# Substitutions in a minibinder against a bacterial cytidyltransferase-like protein

The target was a bacterial cytidyltransferase-like domain-containing protein.

Target sequence: MANVGVIAGNFDVIHPGYIFMFNECKKHCDTLLLLLHDDPSIERPDKIKPILSLEERIMVLSSLKQIDQIITYQTESDLYKILKETKIQIRFLGDDYKGKSFTGDDLDLPIHYLDRSHGWSTTKFKKLISDTV

Starting minibinder sequence: GPPTATELYQAALSDDDDEFAGAKRRSPRAAEEGDPDQARDADAMQELRDSLSPEGRRALLSELRRPVLQ

The two are predicted to dock like this:
């Protein structure tokens, strides 16, 4: 049976830092499920609505060879339900979540923490794209 | 006064994703030697290109042209 890994987030503007982290995910699973949060600002008004629409984000994310399936969700309750009802072998979180509570932490899913020190940002990415055009 | 467009853009791209956070910048020390950061950046950009379908590459470039991302 294939190992199913899951990662959740906004994934607003994809840059090479995301690729480093998705490649790390693929070292630990055969099938990588991306759980895509439509708009976190609806439940948390202090969050910024993503710049790209859900459709715009899906267009790029669905073309990535590392991502096997995208499941969208609206609320933290939706996320919990997906995590509970999907046969998940491993969950990926950024290493800033070590020692913190998070949605579905009571489900006893194995967790791999991703190293965030890749050095990329959307600002760096835009500058490099601008320089090559 | 109200936040500028640049400040809103940077806040929207911040690493406060609930389950996934972006990266912090590494030390600038490497800029003083023959620049290994440029070689790493070129490799990383190539990996992004190789990860995307041709349609995905076009979509990403089109999305990056949005005024708020300029």
């Amino acid at each position: 049976m294939a190992n199913v890994g899951v990662i959740a987030g906004n994934f607003d503007v994809i840059h090479p830092g995301y690729i480093f982290m998705f490649n790390e995910c693929k070292k630990h699973c055969d099938t990588l499920l991306l759980l895509l949060h439509d708009d976190p600002s609806i439940e948390r008004p202090d969050k910024i609505k993503p710049i790209l629409s859900l459709e715009e984000r899906i267009m790029v994310l669905s073309s990535l060879k590392q991502i096997d399936q995208i499941i969208t969700y609206q609320t933290e309750s939706d996320l919990y339900k997906i995590l509970k009802e999907t046969k998940i072998q491993i969950r990926f979180l950024g290493d800033d979540y070590k020692g913190k509570s998070f949605t579905g932490d009571d489900l006893d899913l194995p967790i791999h923490y991703l190293d965030r020190s890749h050095g990329w940002s959307t600002t760096k990415f835009k500058k490099l794209i601008s320089d090559t055009v | 006064g109200p936040p500028t467009a640049t400040e809103l853009y940077q806040a929207a791209l911040s690493d406060d994703d609930d389950e996934f956070a972006g990266a912090k910048r590494r030390s600038p020390r490497a800029a003083e030697e023959g620049d290994p950061d440029q070689a790493r950046d070129a490799d990383a950009m190539q990996e992004l290109r190789d990860s995307l379908s041709p349609e995905g590459r076009r979509a990403l470039l089109s999305e990056l042209r949005r005024p708020v991302l300029q």

All structures and binding effects described here came from computation, not from measurement.

## Round 1: R66K

R66K, in helix 4 of the binder, ranked lower than the starting design. Arg66 had formed a salt bridge with target Glu56, whereas the lysine variant could not be placed reliably on the target. Lysine keeps the charge, so the longer reach or richer hydrogen bonding of arginine may have mattered.

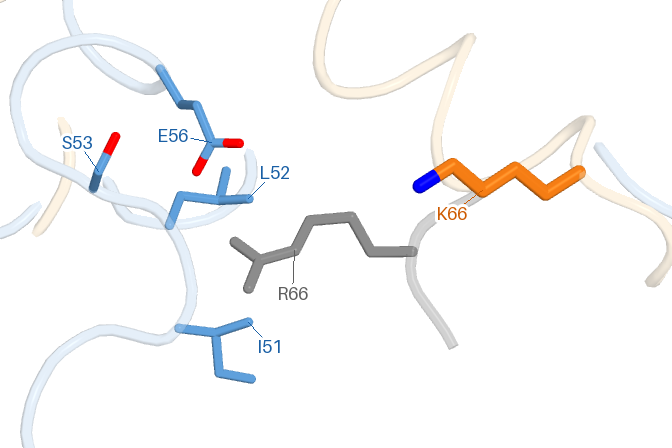
R66K laid onto the earlier pose, with the old side chain in gray, the new one in orange, and target Ile51, Leu52, Ser53 and Glu56 in blue. Throughout, dashed lines are the polar contacts of just the one model drawn; the description keeps to bonds found in a majority of the models.

## Round 2: P67H

P67H gave a predicted gain and was carried forward. Pro67 had made no consistent contact, but His67 lay against target Leu52 and Glu56 and hydrogen-bonded to the latter. Removing a proline may also have steadied helix 4. The binder adopted a different pose, so the gain need not have been purely local.

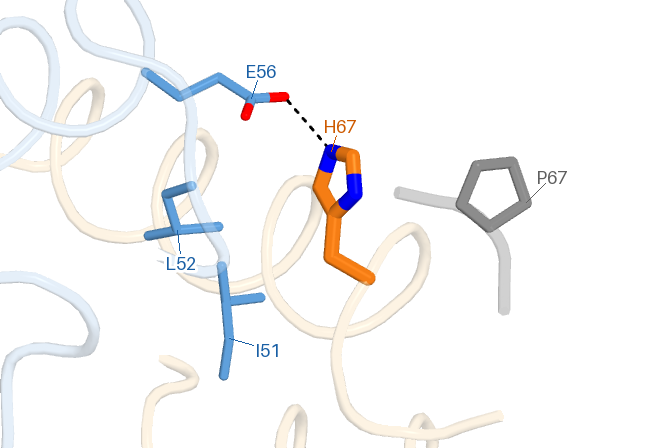
P67H beside target Ile51, Leu52 and Glu56, with the old binder laid onto the new pose.

## Round 3: E63K+L69F

The helix 4 pair E63K+L69F produced a large predicted loss against the best design so far. Binder Glu63 had rested against target Glu56, and binder Leu69 against target Ile129. The variant had no dependable binding geometry. A lysine near a glutamate might seem attractive, but the earlier contacts did not explain the loss, and neither substitution could be blamed alone.

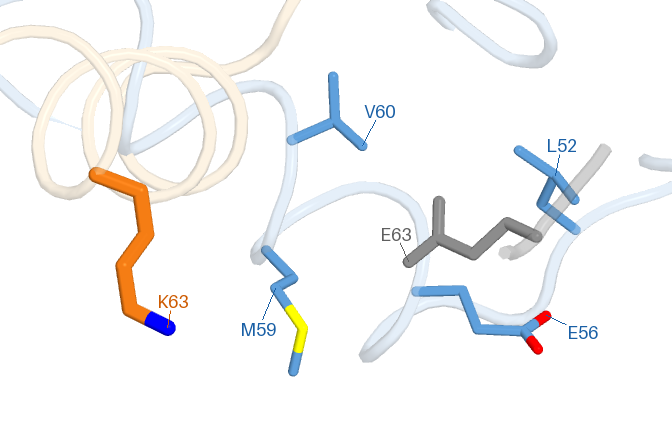
E63K laid onto the earlier pose, near target Leu52, Glu56, Met59 and Val60.

## Round 4: A44M

A44M, in helix 3, was predicted to impair binding severely. The methyl group of Ala44 had fitted against target Pro16 and Trp120, and with methionine no convincing complex emerged. The helix probably approached these rings too closely to accommodate a long side chain easily.

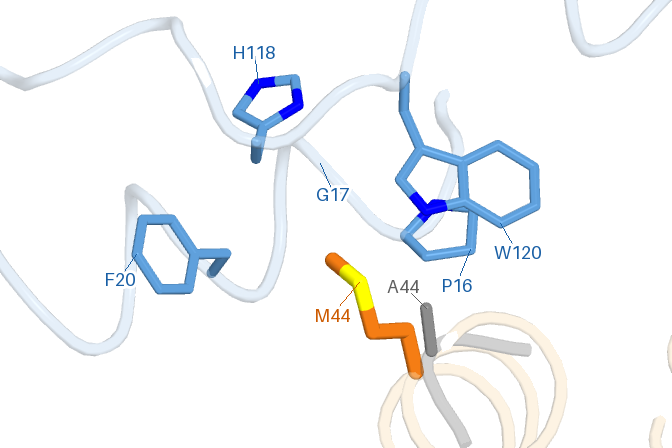
A44M among target Pro16, Phe20, His118 and Trp120.

## Round 5: M45F+L64K

M45F+L64K ranked far lower than the best design so far. Met45 in helix 3 had touched target Pro16, Trp120, Phe125 and Leu128, and Leu64 in helix 4 had also met Phe125. The variant's position on the target was uncertain. Placing a charged lysine on this nonpolar surface was a plausible cause, although the rigid ring at position 45 could also have contributed.

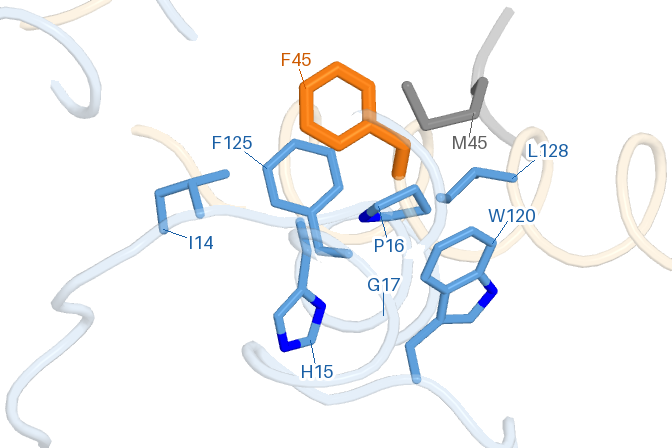
M45F laid onto the earlier pose, near target Pro16, Trp120, Phe125 and Leu128.

## Round 6: L64F

L64F brought a large predicted gain and joined P67H in the best design so far. Like the leucine, Phe64 contacted target Phe125, and its broad aromatic face probably suited that ring better.

Contacts also shifted elsewhere. Binder Tyr9 gained a hydrogen bond to the backbone of target Ile14, binder Glu47 reached target Phe20, and binder Val68 moved from target Lys126 to Ile129. Binder Met45 and Leu48 both left target Phe125. The benefit may therefore have come partly from this wider resettling.

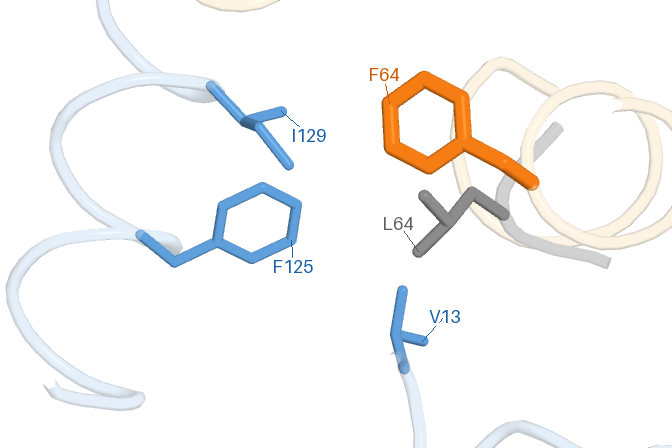
L64F with target Val13, Phe125 and Ile129.

## Round 7: D41Y+M45F

Together, the helix 3 substitutions D41Y+M45F were predicted to impair binding. Tyr41 kept the aspartate's contact with target Trp120 and added Leu128, while Phe45 touched target Pro16 and Trp120 as methionine had. Binder Thr6 gained a hydrogen bond to target Thr132, and binder Val68 lost target Ile129. Added bulk or the missing negative charge could have been responsible, but the two substitutions were not separated.

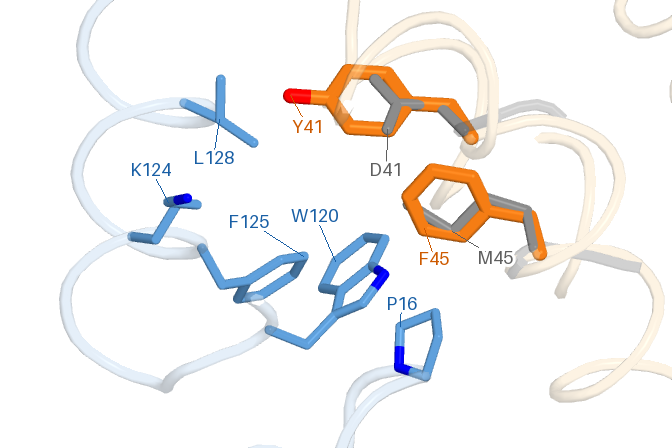
D41Y+M45F with target Pro16, Trp120, Lys124, Phe125 and Leu128.

## Round 8: A5V

A5V, in helix 1, left predicted binding essentially unchanged and was not kept. Ala5 had touched target Leu128, and valine reached Trp120 as well. The site appeared to have room for a larger nonpolar group without rewarding it.

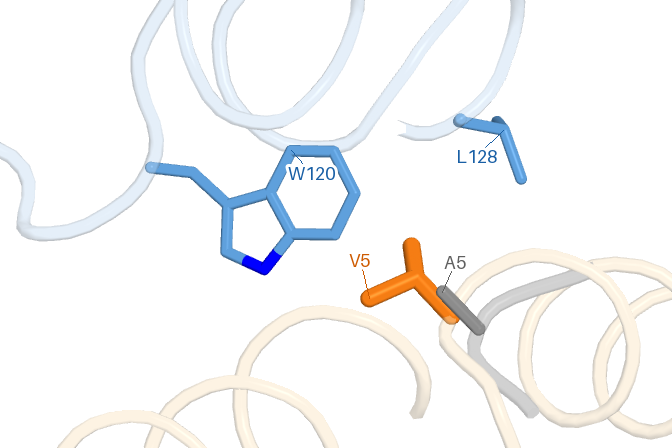
A5V next to target Trp120 and Leu128.

## Round 9: D41R

With D41R, the design suffered a large predicted loss. Arg41 retained the contact with target Trp120 and added Leu128, but interactions elsewhere gave way. Binder Ser53 lost its backbone hydrogen bond with target Ser63, and binder His67 and Val68 no longer packed against target Glu56 and Ile129, respectively. Binder Glu63 came close to the like-charged target Glu56, while binder Leu48 and Leu60 picked up target Ile14.

Asp41 had formed a salt bridge with target Lys124 in the starting design. A preference for a small acidic residue near that lysine would fit both this round and the tyrosine variant, although the bridge was absent from the best design so far.

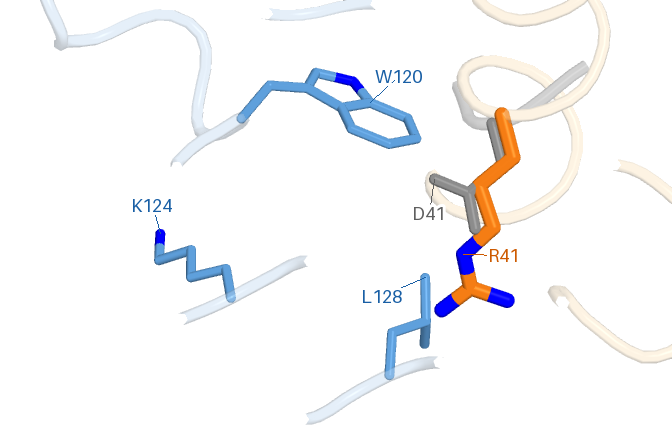
D41R with target Trp120, Lys124 and Leu128.

## Round 10: P28Y+E63L

P28Y+E63L ranked higher, and both substitutions were carried forward. Position 28, in helix 2, had no lasting contact with the target as either residue. Leu63 remained against target Glu56 and also reached target Leu52, while binder Val68 lost target Ile129. Exchanging an acid beside another acid for a nonpolar side chain was the likelier explanation, but an effect of Tyr28 on the binder's fold could not be excluded.

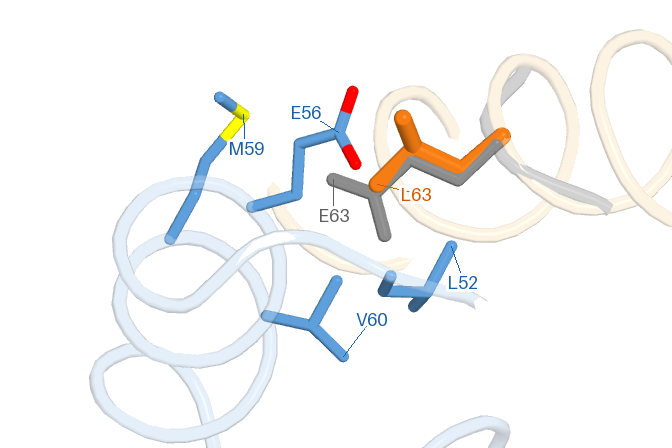
E63L with target Leu52, Glu56, Met59 and Val60.

## Round 11: A44K

A44K resulted in a predicted loss. Lys44 met the same target residues as alanine, namely Pro16, Phe20 and Trp120, and binder Val68 regained target Ile129. Burying a charge there was probably costly, but uncharged methionine had also ranked lower, which pointed to size as the shared problem.

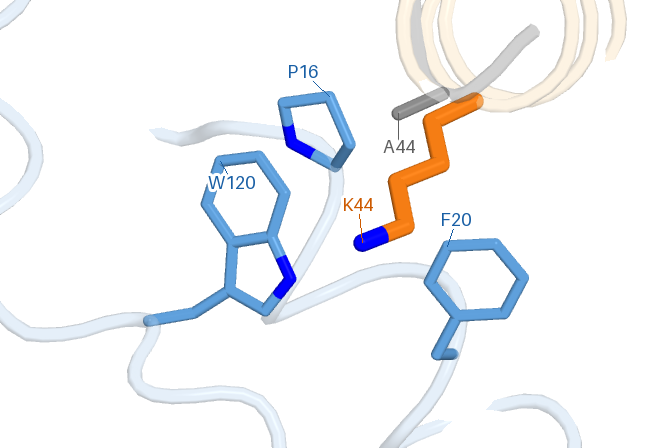
A44K among target Pro16, Phe20 and Trp120.

## Round 12: Y9I+L63N

The Y9I+L63N variant ranked lower than the best design so far. In helix 1, Tyr9 had hydrogen-bonded to the backbone of target Ile14 and lain against Phe125 and Ile129. Isoleucine, which has neither ring nor hydroxyl, kept only Phe125. Binder Asn63 still touched target Leu52 but not Glu56, and binder Ala59 lost target Met59. A salt bridge gained between binder Asp41 and target Lys124 evidently did not compensate. Either substitution could have caused the loss.

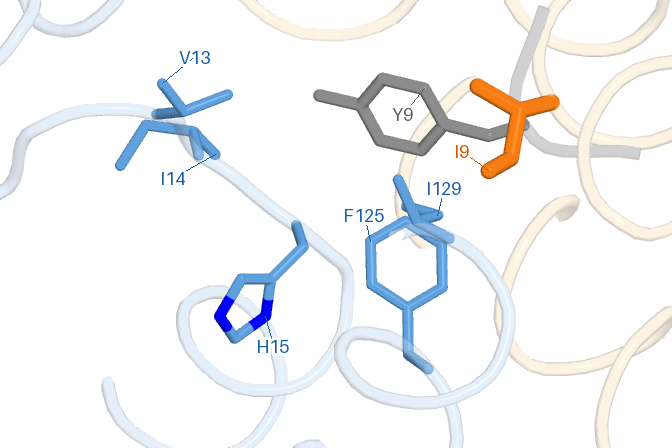
Y9I with target Val13, Ile14, His15, Phe125 and Ile129.

## Round 13: R40N+S53Y

R40N+S53Y made no appreciable difference to the ranking and was not retained. Asn40 removed a positive charge in helix 3 that had sat near target Lys124, and made no stable contact itself. In the following loop, Tyr53 preserved the backbone hydrogen bond with target Ser63 and added packing against Ser63 and Lys65. That bond needs no particular side chain, which may explain the tolerance. Further new contacts, including a backbone hydrogen bond from binder Asp50 to target Lys65, brought no net benefit.

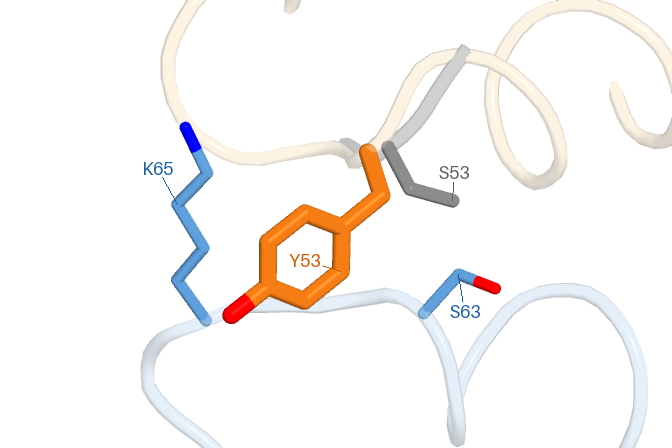
S53Y beside target Ser63 and Lys65.

## Round 14: P36D

P36D, in helix 3, was predicted to be neutral, and the proline stayed. Neither residue engaged the target steadily, consistent with a position outside the interface. Elsewhere, binder Asp41 paired with target Lys124 and binder Leu69 reached target Thr132, while binder Phe64 lost target Ile129.

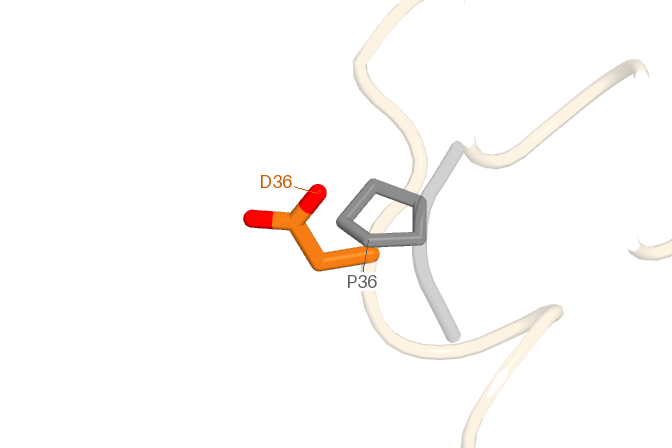
P36D, with no target residue near enough to be drawn.

## Round 15: H67M

H67M was predicted to impair binding. His67 had contacted target Ile51, Leu52 and Glu56, with a hydrogen bond to Glu56. Methionine lay against target Val13 and Ile51 instead. Although binder Met45 and Phe64 gained contacts with target Trp120 and Phe125, respectively, nonpolar packing seemed unable to replace the histidine's polar interaction.

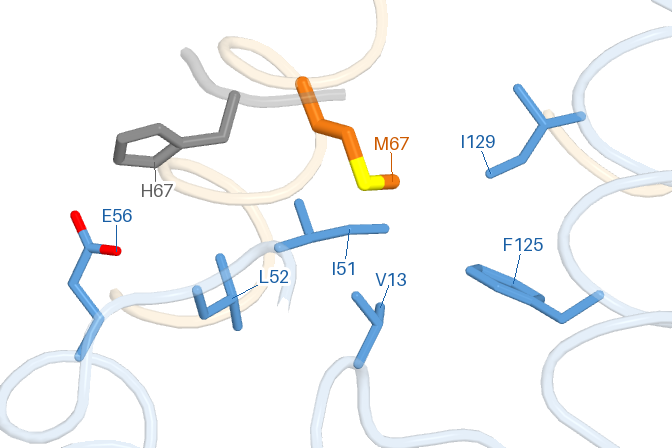
H67M near target Val13, Ile51, Leu52 and Glu56.

## Round 16: A5M+D50Q

A5M+D50Q ranked about level with the best design so far and was not adopted. Met5 extended the alanine's contact with target Leu128 to Trp120 and Ile129, and binder Met45 also reached Trp120. Position 50, in helix 3, only grazed target Lys65 as either residue. As with valine, a larger side chain at position 5 showed no evident advantage.

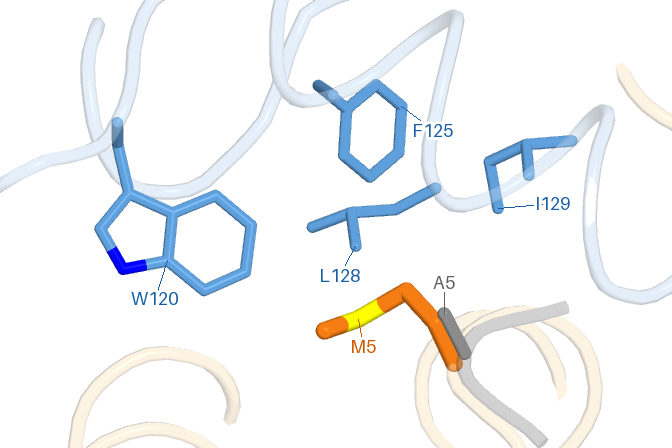
A5M with target Trp120, Phe125, Leu128 and Ile129.

## The best design: P28Y+E63L+L64F+P67H

The best design overall arose in round 10. It ranked far higher than the starting design, and its interface was predicted with confidence.

Final sequence: GPPTATELYQAALSDDDDEFAGAKRRSYRAAEEGDPDQARDADAMQELRDSLSPEGRRALLSLFRRHVLQ

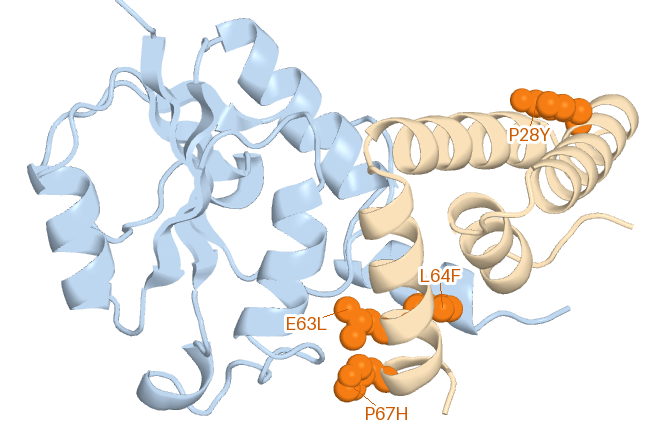
The whole final complex, with the target in pale blue, the binder in pale orange and the side chains of P28Y+E63L+L64F+P67H as orange spheres.

## What the predictions favored

On binder helix 4, the predictions favored an aromatic residue at position 64, facing target Phe125 and Ile129, and a histidine at 67 that could hydrogen-bond to target Glu56. Arginine was preferred to lysine at 66 in the starting pose. Paired substitutions gave less direct support for a nonpolar leucine at 63, beside target Leu52, and for tyrosine at 9, bonded to the backbone of target Ile14.

On helix 3, they favored a small residue at 44, against target Pro16, Phe20 and Trp120, and aspartate at 41. Binder Leu48, Leu52 and Leu60 supplied nonpolar packing around target Ile14, while binder Ser51 and Ser53 made backbone hydrogen bonds with target Lys65 and Ser63. Of these five positions, only 53 was varied.

The predictions argued against long side chains at binder position 44 and arginine at 41 and, less certainly, against lysine at 63 or 64 and phenylalanine at 45 or 69. Binder positions 5, 36, 40, 50 and 53 tolerated the substitutions tried, but additional contacts alone did not ensure a predicted gain.